The target is a DUF2087 domain-containing protein from Lactobacillales.

Target sequence: MDITGSFKDSRLQVILRKQKAKEALFEALIDRFEFGRDYSEKEVNEVLAAVYNDYAILRRYLVDTGRLGRDPYGQHYWRAEKKD

Starting binder: SPEGERALRELQEALDRILADYERSVAEVKAEGVNPNAKLSVLVHLVLALDAGVDELDRALRDHPGIDKDAAVRAADEFFDRAEKAFDDFMAQ

Every structure and binding effect here is a computed prediction, not a measurement, and may be mistaken.

## Round 1: positions 22 and 70

We begin by changing the binder from Y to F at position 22 and D to E at position 70. Predicted binding is essentially unchanged. Position 22, in helix 1, makes no steady target contact either way, and position 70, in helix 3, only grazes the target's F7. Both are conservative swaps outside the main contacts, and we keep the starting design.

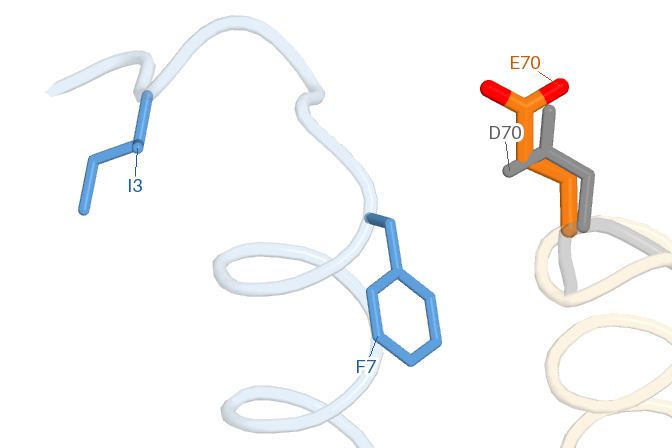
The binder's D to E at position 70 near target I3 and F7, with the old side chain gray, the new one orange and target residues blue. Throughout, dashed lines are the polar contacts of just the one model drawn; some don't hold up in repeat predictions, and the text doesn't count them.

## Round 2: positions 48 and 73

Next come L to A at position 48 and V to A at position 73. Predicted binding is much weaker. The binder's L48, in helix 2, rests against target Y52, and its V73, in helix 3, against target F7 and S10. The alanines hardly reach those partners. Lost hydrophobic packing is the likely cost, though we can't divide it between the sites. We discard both.

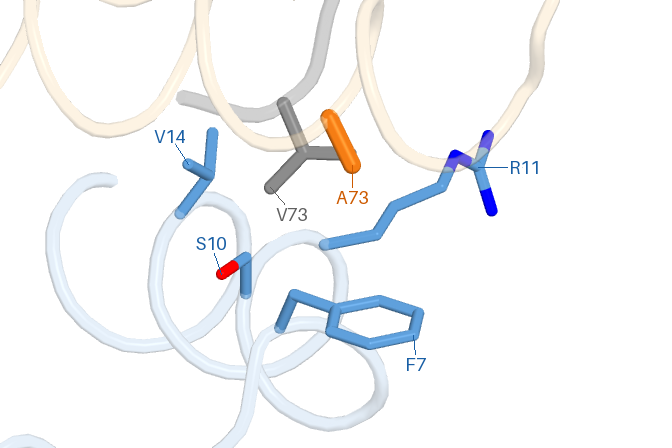
V to A at binder position 73, with target F7, S10, R11 and V14.

## Round 3: positions 43 and 81

With L to K at position 43 and D to H at position 81, predicted binding stays about the same. In helix 2, the lysine loses target A24 but still lies against L25, plausibly using its hydrocarbon stem. In helix 3, the histidine gives up a salt bridge to target R17. The binder's D77 and E84 also pair with that arginine, which may cushion the loss. Neither change is kept.

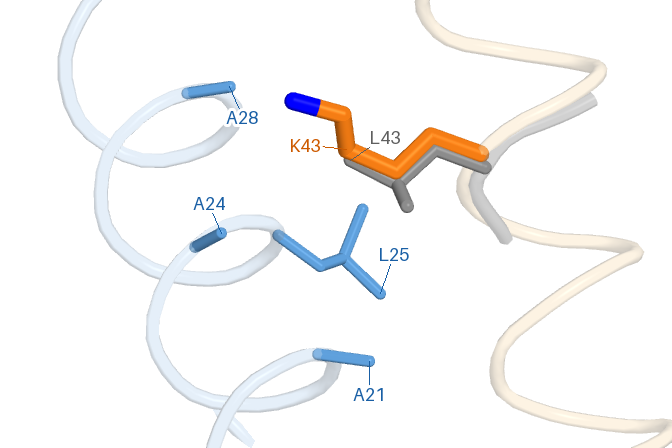
L to K at binder position 43, with target A21, A24, L25 and A28.

## Round 4: positions 51 and 69

Now we try D to G at position 51 and K to A at position 69, and predicted binding is reduced. The binder's D51, in helix 2, forms salt bridges with target K18 and K22 and a hydrogen bond with Y61. Glycine loses these and tends to destabilize a helix. In helix 3, A69 still touches target F7 as the lysine did, so suspicion falls mainly on position 51. We drop the pair.

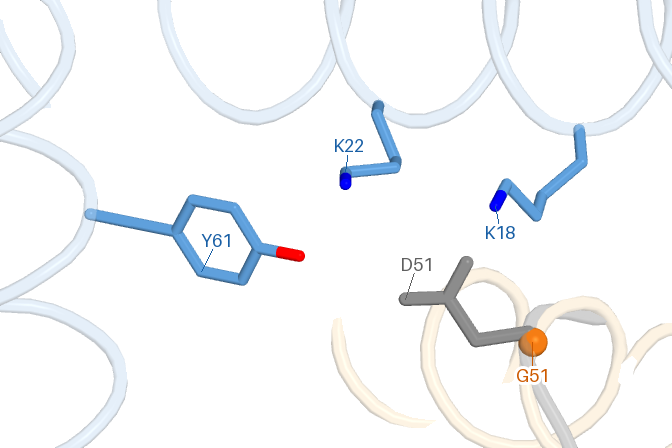
D to G at binder position 51, with target K18, K22 and Y61.

## Round 5: positions 47 and 77

The changes are V to M at position 47 and D to E at position 77. Predicted binding is greatly reduced. In helix 2, V47 nestles against target A21, K22 and L25, and the longer methionine loses A21. In helix 3, E77 keeps the charge but loses the salt bridge to target R17. Both sites may be sensitive to side-chain length, and we keep neither change.

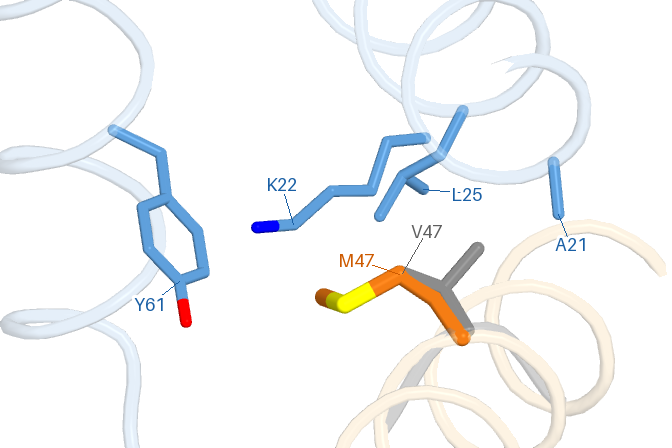
V to M at binder position 47, with target A21, K22, L25 and Y61.

## Round 6: positions 44 and 51

Take V to R at position 44 together with D to A at position 51. Predicted binding is far weaker, and the binder has no reliable placement on the target. We can therefore reason only from the old contacts. The binder's V44, in helix 2, sits among target L25, Y52 and L58, an unpromising place for a long, charged side chain. Alanine at 51 also cannot form salt bridges with the target's lysines. Both changes are set aside.

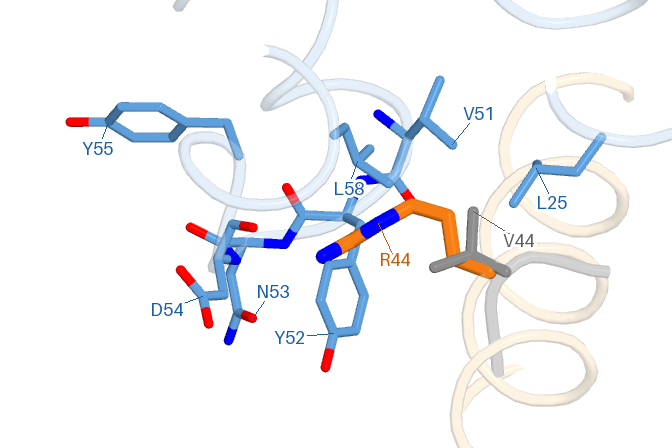
V to R at binder position 44, laid onto the earlier design's pose, with target L25, V51, Y52, N53, D54, Y55 and L58.

## Round 7: positions 37 and 48

This round pairs N to F at position 37 with L to A at position 48. The result is weaker predicted binding. The binder's loop residue N37 hydrogen-bonds to target R32 and the backbone of A50. Phenylalanine lies against R32, A50 and V51 but cannot replace those bonds. Meanwhile A48 again scarcely reaches target Y52, and the binder's V44 loses target L58. Either change could be responsible, and neither stays.

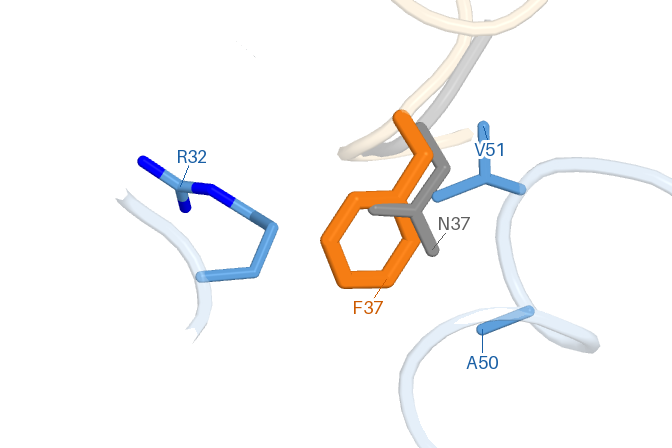
N to F at binder position 37, with target R32, A50 and V51.

## Round 8: positions 2 and 50

Here we make P to N at position 2 and L to M at position 50. Predicted binding is improved. Position 2, in helix 1, has no steady target contact before or after. In helix 2, L50 touches only target K18, while M50 spreads across R17, K18 and A21. Flexible methionine suits the hydrocarbon stems of arginine and lysine, so it is the likelier contributor, though it isn't tested alone. We carry both forward in the best design so far.

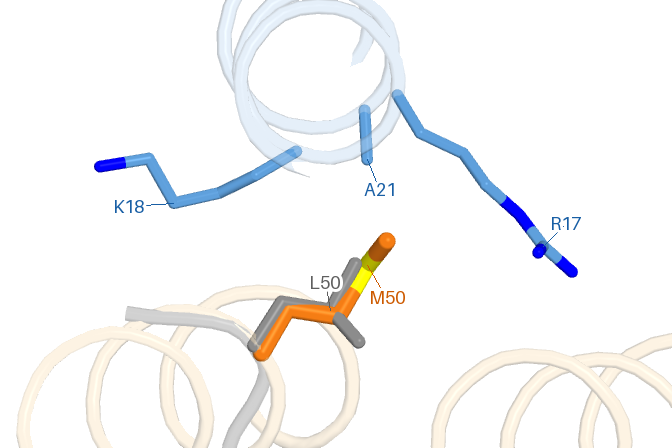
L to M at binder position 50, with target R17, K18 and A21.

## Round 9: positions 40 and 61

We change L to W at position 40 and L to F at position 61, both in helix 2. Predicted binding is sharply reduced, and no trustworthy bound arrangement emerges. Beforehand, the binder's L40 fits against target A28, L29, R32 and V51, and its L61 against target F7. Rigid rings may be too bulky for one or both sites, but we have no new contacts to check that against. The leucines stay.

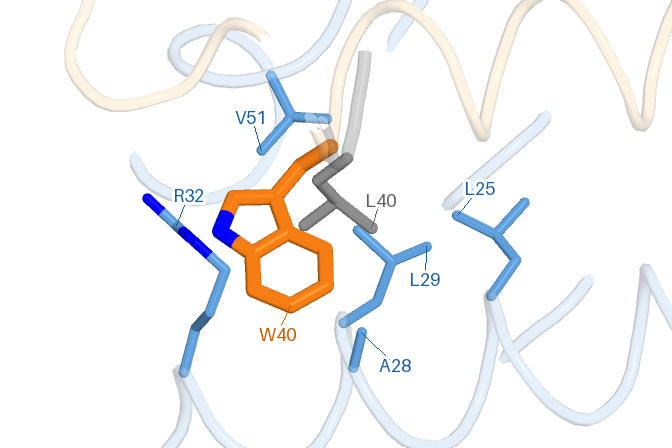
L to W at binder position 40, with target L25, A28, L29, R32 and V51.

## Round 10: positions 41 and 77

S to M at position 41 and D to G at position 77 leave predicted binding about level. In helix 2, M41 trades serine's hydrogen bond to the backbone of target V51 for packing against that residue. G77 loses the salt bridge to target R17, so that bridge looks dispensable here, which points toward position 47 in round 5. We adopt neither change.

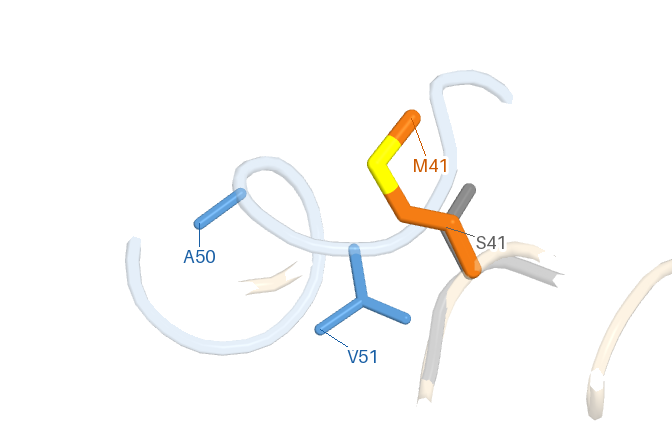
S to M at binder position 41, with target A50 and V51.

## Round 11: positions 50 and 81

Next are M to Y at position 50 and D to F at position 81. Predicted binding becomes much weaker. Tyrosine touches the same target residues as methionine, R17, K18 and A21, while F81 loses the salt bridge to R17. That bridge also goes in round 3 with little effect, so the contacts don't readily explain this drop. Stiff rings may fit poorly around the arginine. We retain M50 and D81.

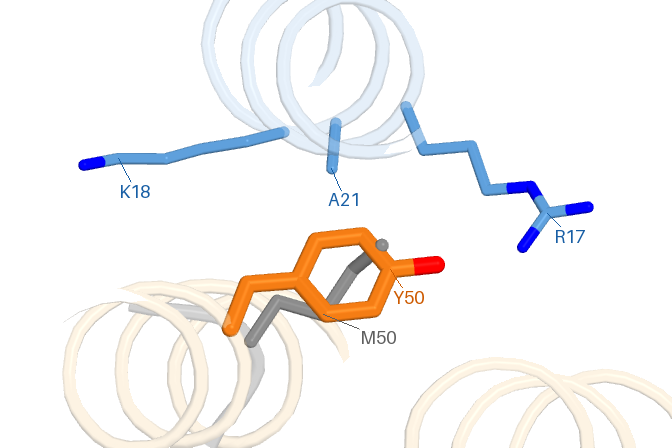
M to Y at binder position 50, with target R17, K18 and A21.

## Round 12: positions 58 and 80

With D to E at position 58 and F to S at position 80, we see little difference in predicted binding. In helix 2, E58 preserves the salt bridge to target R11. In helix 3, F80 covers target V14, R17 and K18, whereas serine only brushes V14 and R17. The contacts don't explain why losing that packing costs so little. The best design so far stands.

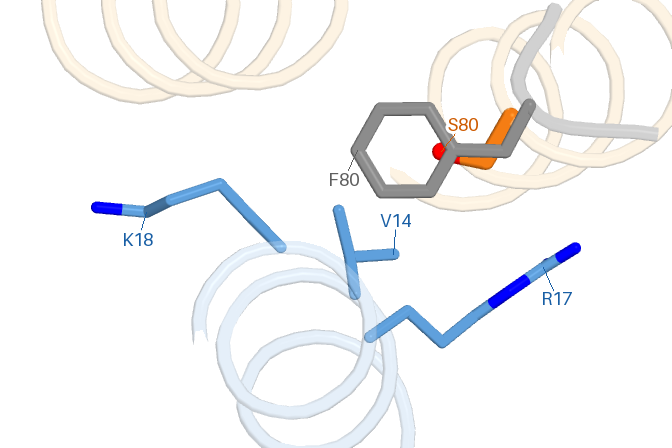
F to S at binder position 80, with target V14, R17 and K18.

## Round 13: positions 47 and 50

Now consider V to L at position 47 and M to K at position 50. Predicted binding is far weaker, and the model cannot place the binder with confidence. Leucine may crowd the valine's site against target A21, K22 and L25, which would fit round 5. Lysine would put a positive charge beside target R17 and K18, where repulsion is plausible. We leave both behind.

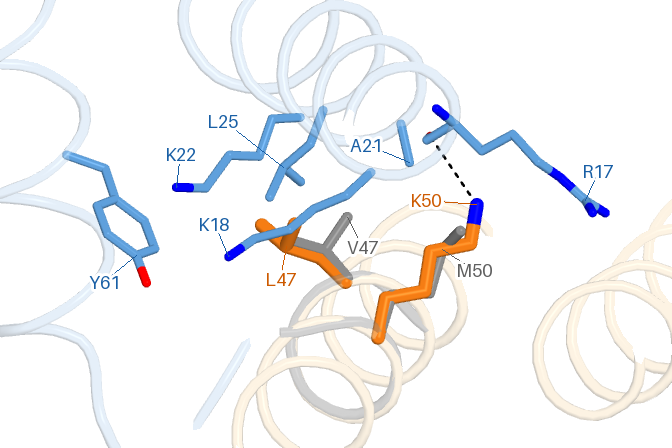
V to L at binder position 47 and M to K at position 50, with target R17, K18, A21, K22, L25 and Y61.

## Round 14: positions 43 and 48

We try L to F at position 43 and L to M at position 48. Predicted binding is stronger. F43 keeps the contacts with target A24 and L25 and offers them a broader surface. M48 holds on to target Y52 and also reaches Y61, and methionine's sulfur often sits well against aromatic rings. Either or both could supply the gain. Both join N2 and M50 in the best design so far.

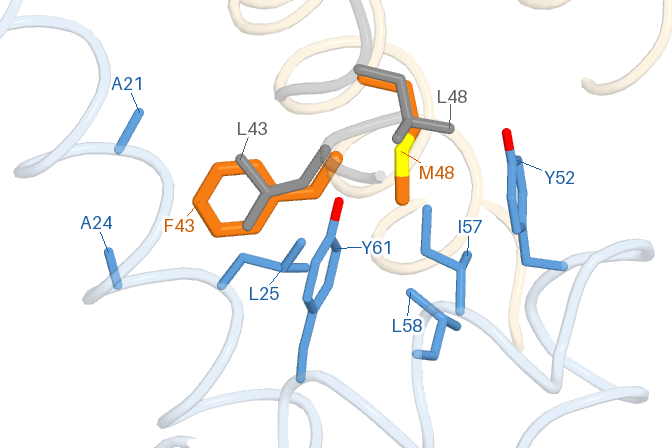
L to F at binder position 43 and L to M at position 48, with target A21, A24, L25, Y52, I57, L58 and Y61.

## Round 15: positions 57 and 84

The changes are L to M at position 57 and E to R at position 84. Predicted binding is practically unchanged. In helix 2, L57 only skims target V14, while M57 settles against R11 and V14. In helix 3, R84 loses the salt bridge to target R17. A gain and a loss may cancel, or both may be minor. We take neither forward.

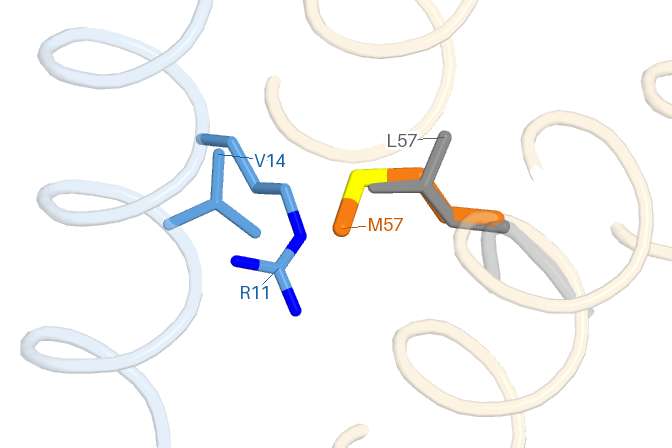
L to M at binder position 57, with target R11 and V14.

## Round 16: positions 51 and 73

After D to F at position 51 and V to S at position 73, predicted binding is greatly reduced. F51 touches target K18, K22, L25 and Y61 but cannot form aspartate's salt bridges with the lysines. S73 keeps target S10 and loses F7 and R11. Farther off, the binder's N37 loses target A50, hinting at a shifted fit. The added packing seemingly can't offset these losses, and we discard the pair.

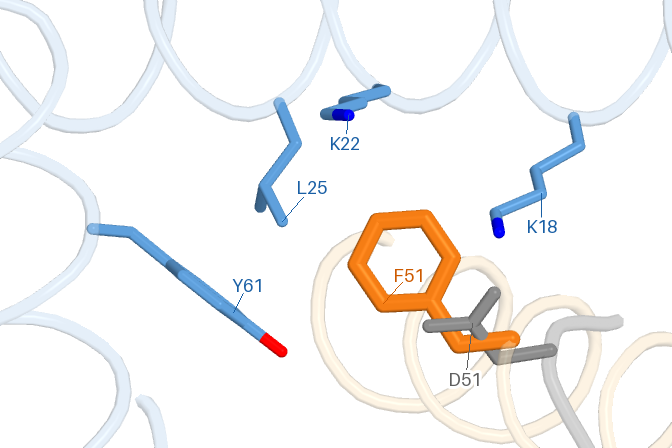
D to F at binder position 51, with target K18, K22, L25 and Y61.

## Round 17: positions 51 and 58

This round brings D to W at both position 51 and position 58. Predicted binding is much weaker. W51 lies against target K18, K22 and Y61, and W58 against target R11 and I15, but the salt bridges at both sites disappear. The binder's L40 also loses target A28 and L29. These positively charged patches appear to prefer an acidic partner to a large ring, so the aspartates stay.

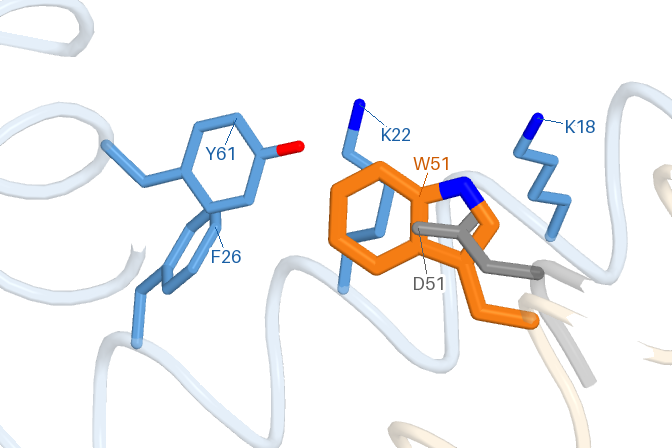
D to W at binder position 51, with target K18, K22, F26 and Y61.

## Round 18: positions 37 and 44

We make N to I at position 37 and V to W at position 44, and predicted binding is strongly reduced. I37 touches target R32 and V51 but loses asparagine's hydrogen bonds. W44 adds target I57 and Y61 to the valine's partners, yet the binder's M48 loses Y61 and its F80 loses target K18. The tryptophan may be displacing useful packing. Neither change is kept.

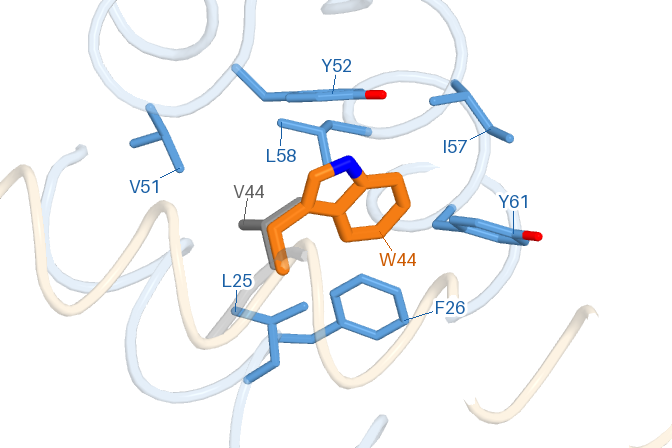
V to W at binder position 44, with target L25, F26, V51, Y52, I57, L58 and Y61.

## What this target wants

The best design overall comes from round 14. It carries P to N at position 2, L to M at positions 48 and 50, and L to F at position 43. Its predicted binding is much stronger than the starting design's, and the interface is modelled with confidence.

Final binder: SNEGERALRELQEALDRILADYERSVAEVKAEGVNPNAKLSVFVHLVMAMDAGVDELDRALRDHPGIDKDAAVRAADEFFDRAEKAFDDFMAQ

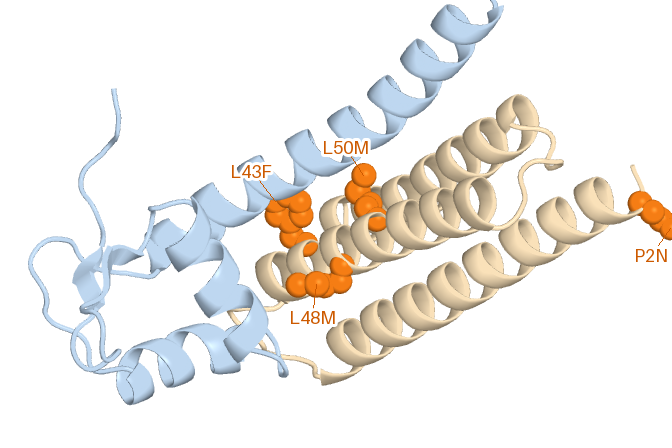
The whole final complex, with the target pale blue, the binder pale orange and the side chains that differ from the start as orange spheres.

Since the changes come in pairs, preferences at single positions are inferences. The predictions favor a hydrophobic face on the binder's helix 2, with L40, V44 and V47 fitted to the target surface around L25 and L29. Around that core, they favor F43 against target A24 and L25, M48 against the target's tyrosines, and M50 along target R17 and K18. In helix 3, they favor keeping the hydrophobic V73 against target F7.

Among the binder's polar residues, the predictions favor D51 facing target K18 and K22, an acid at 58 facing target R11, and N37 hydrogen-bonding to target R32 and A50. The acids around target R17 appear individually more expendable.

They argue against larger side chains at binder positions 40, 44 and 47, smaller ones at 48 and 73, lysine or tyrosine at 50, and any loss of the acid at 51, even for a ring that touches more of the target.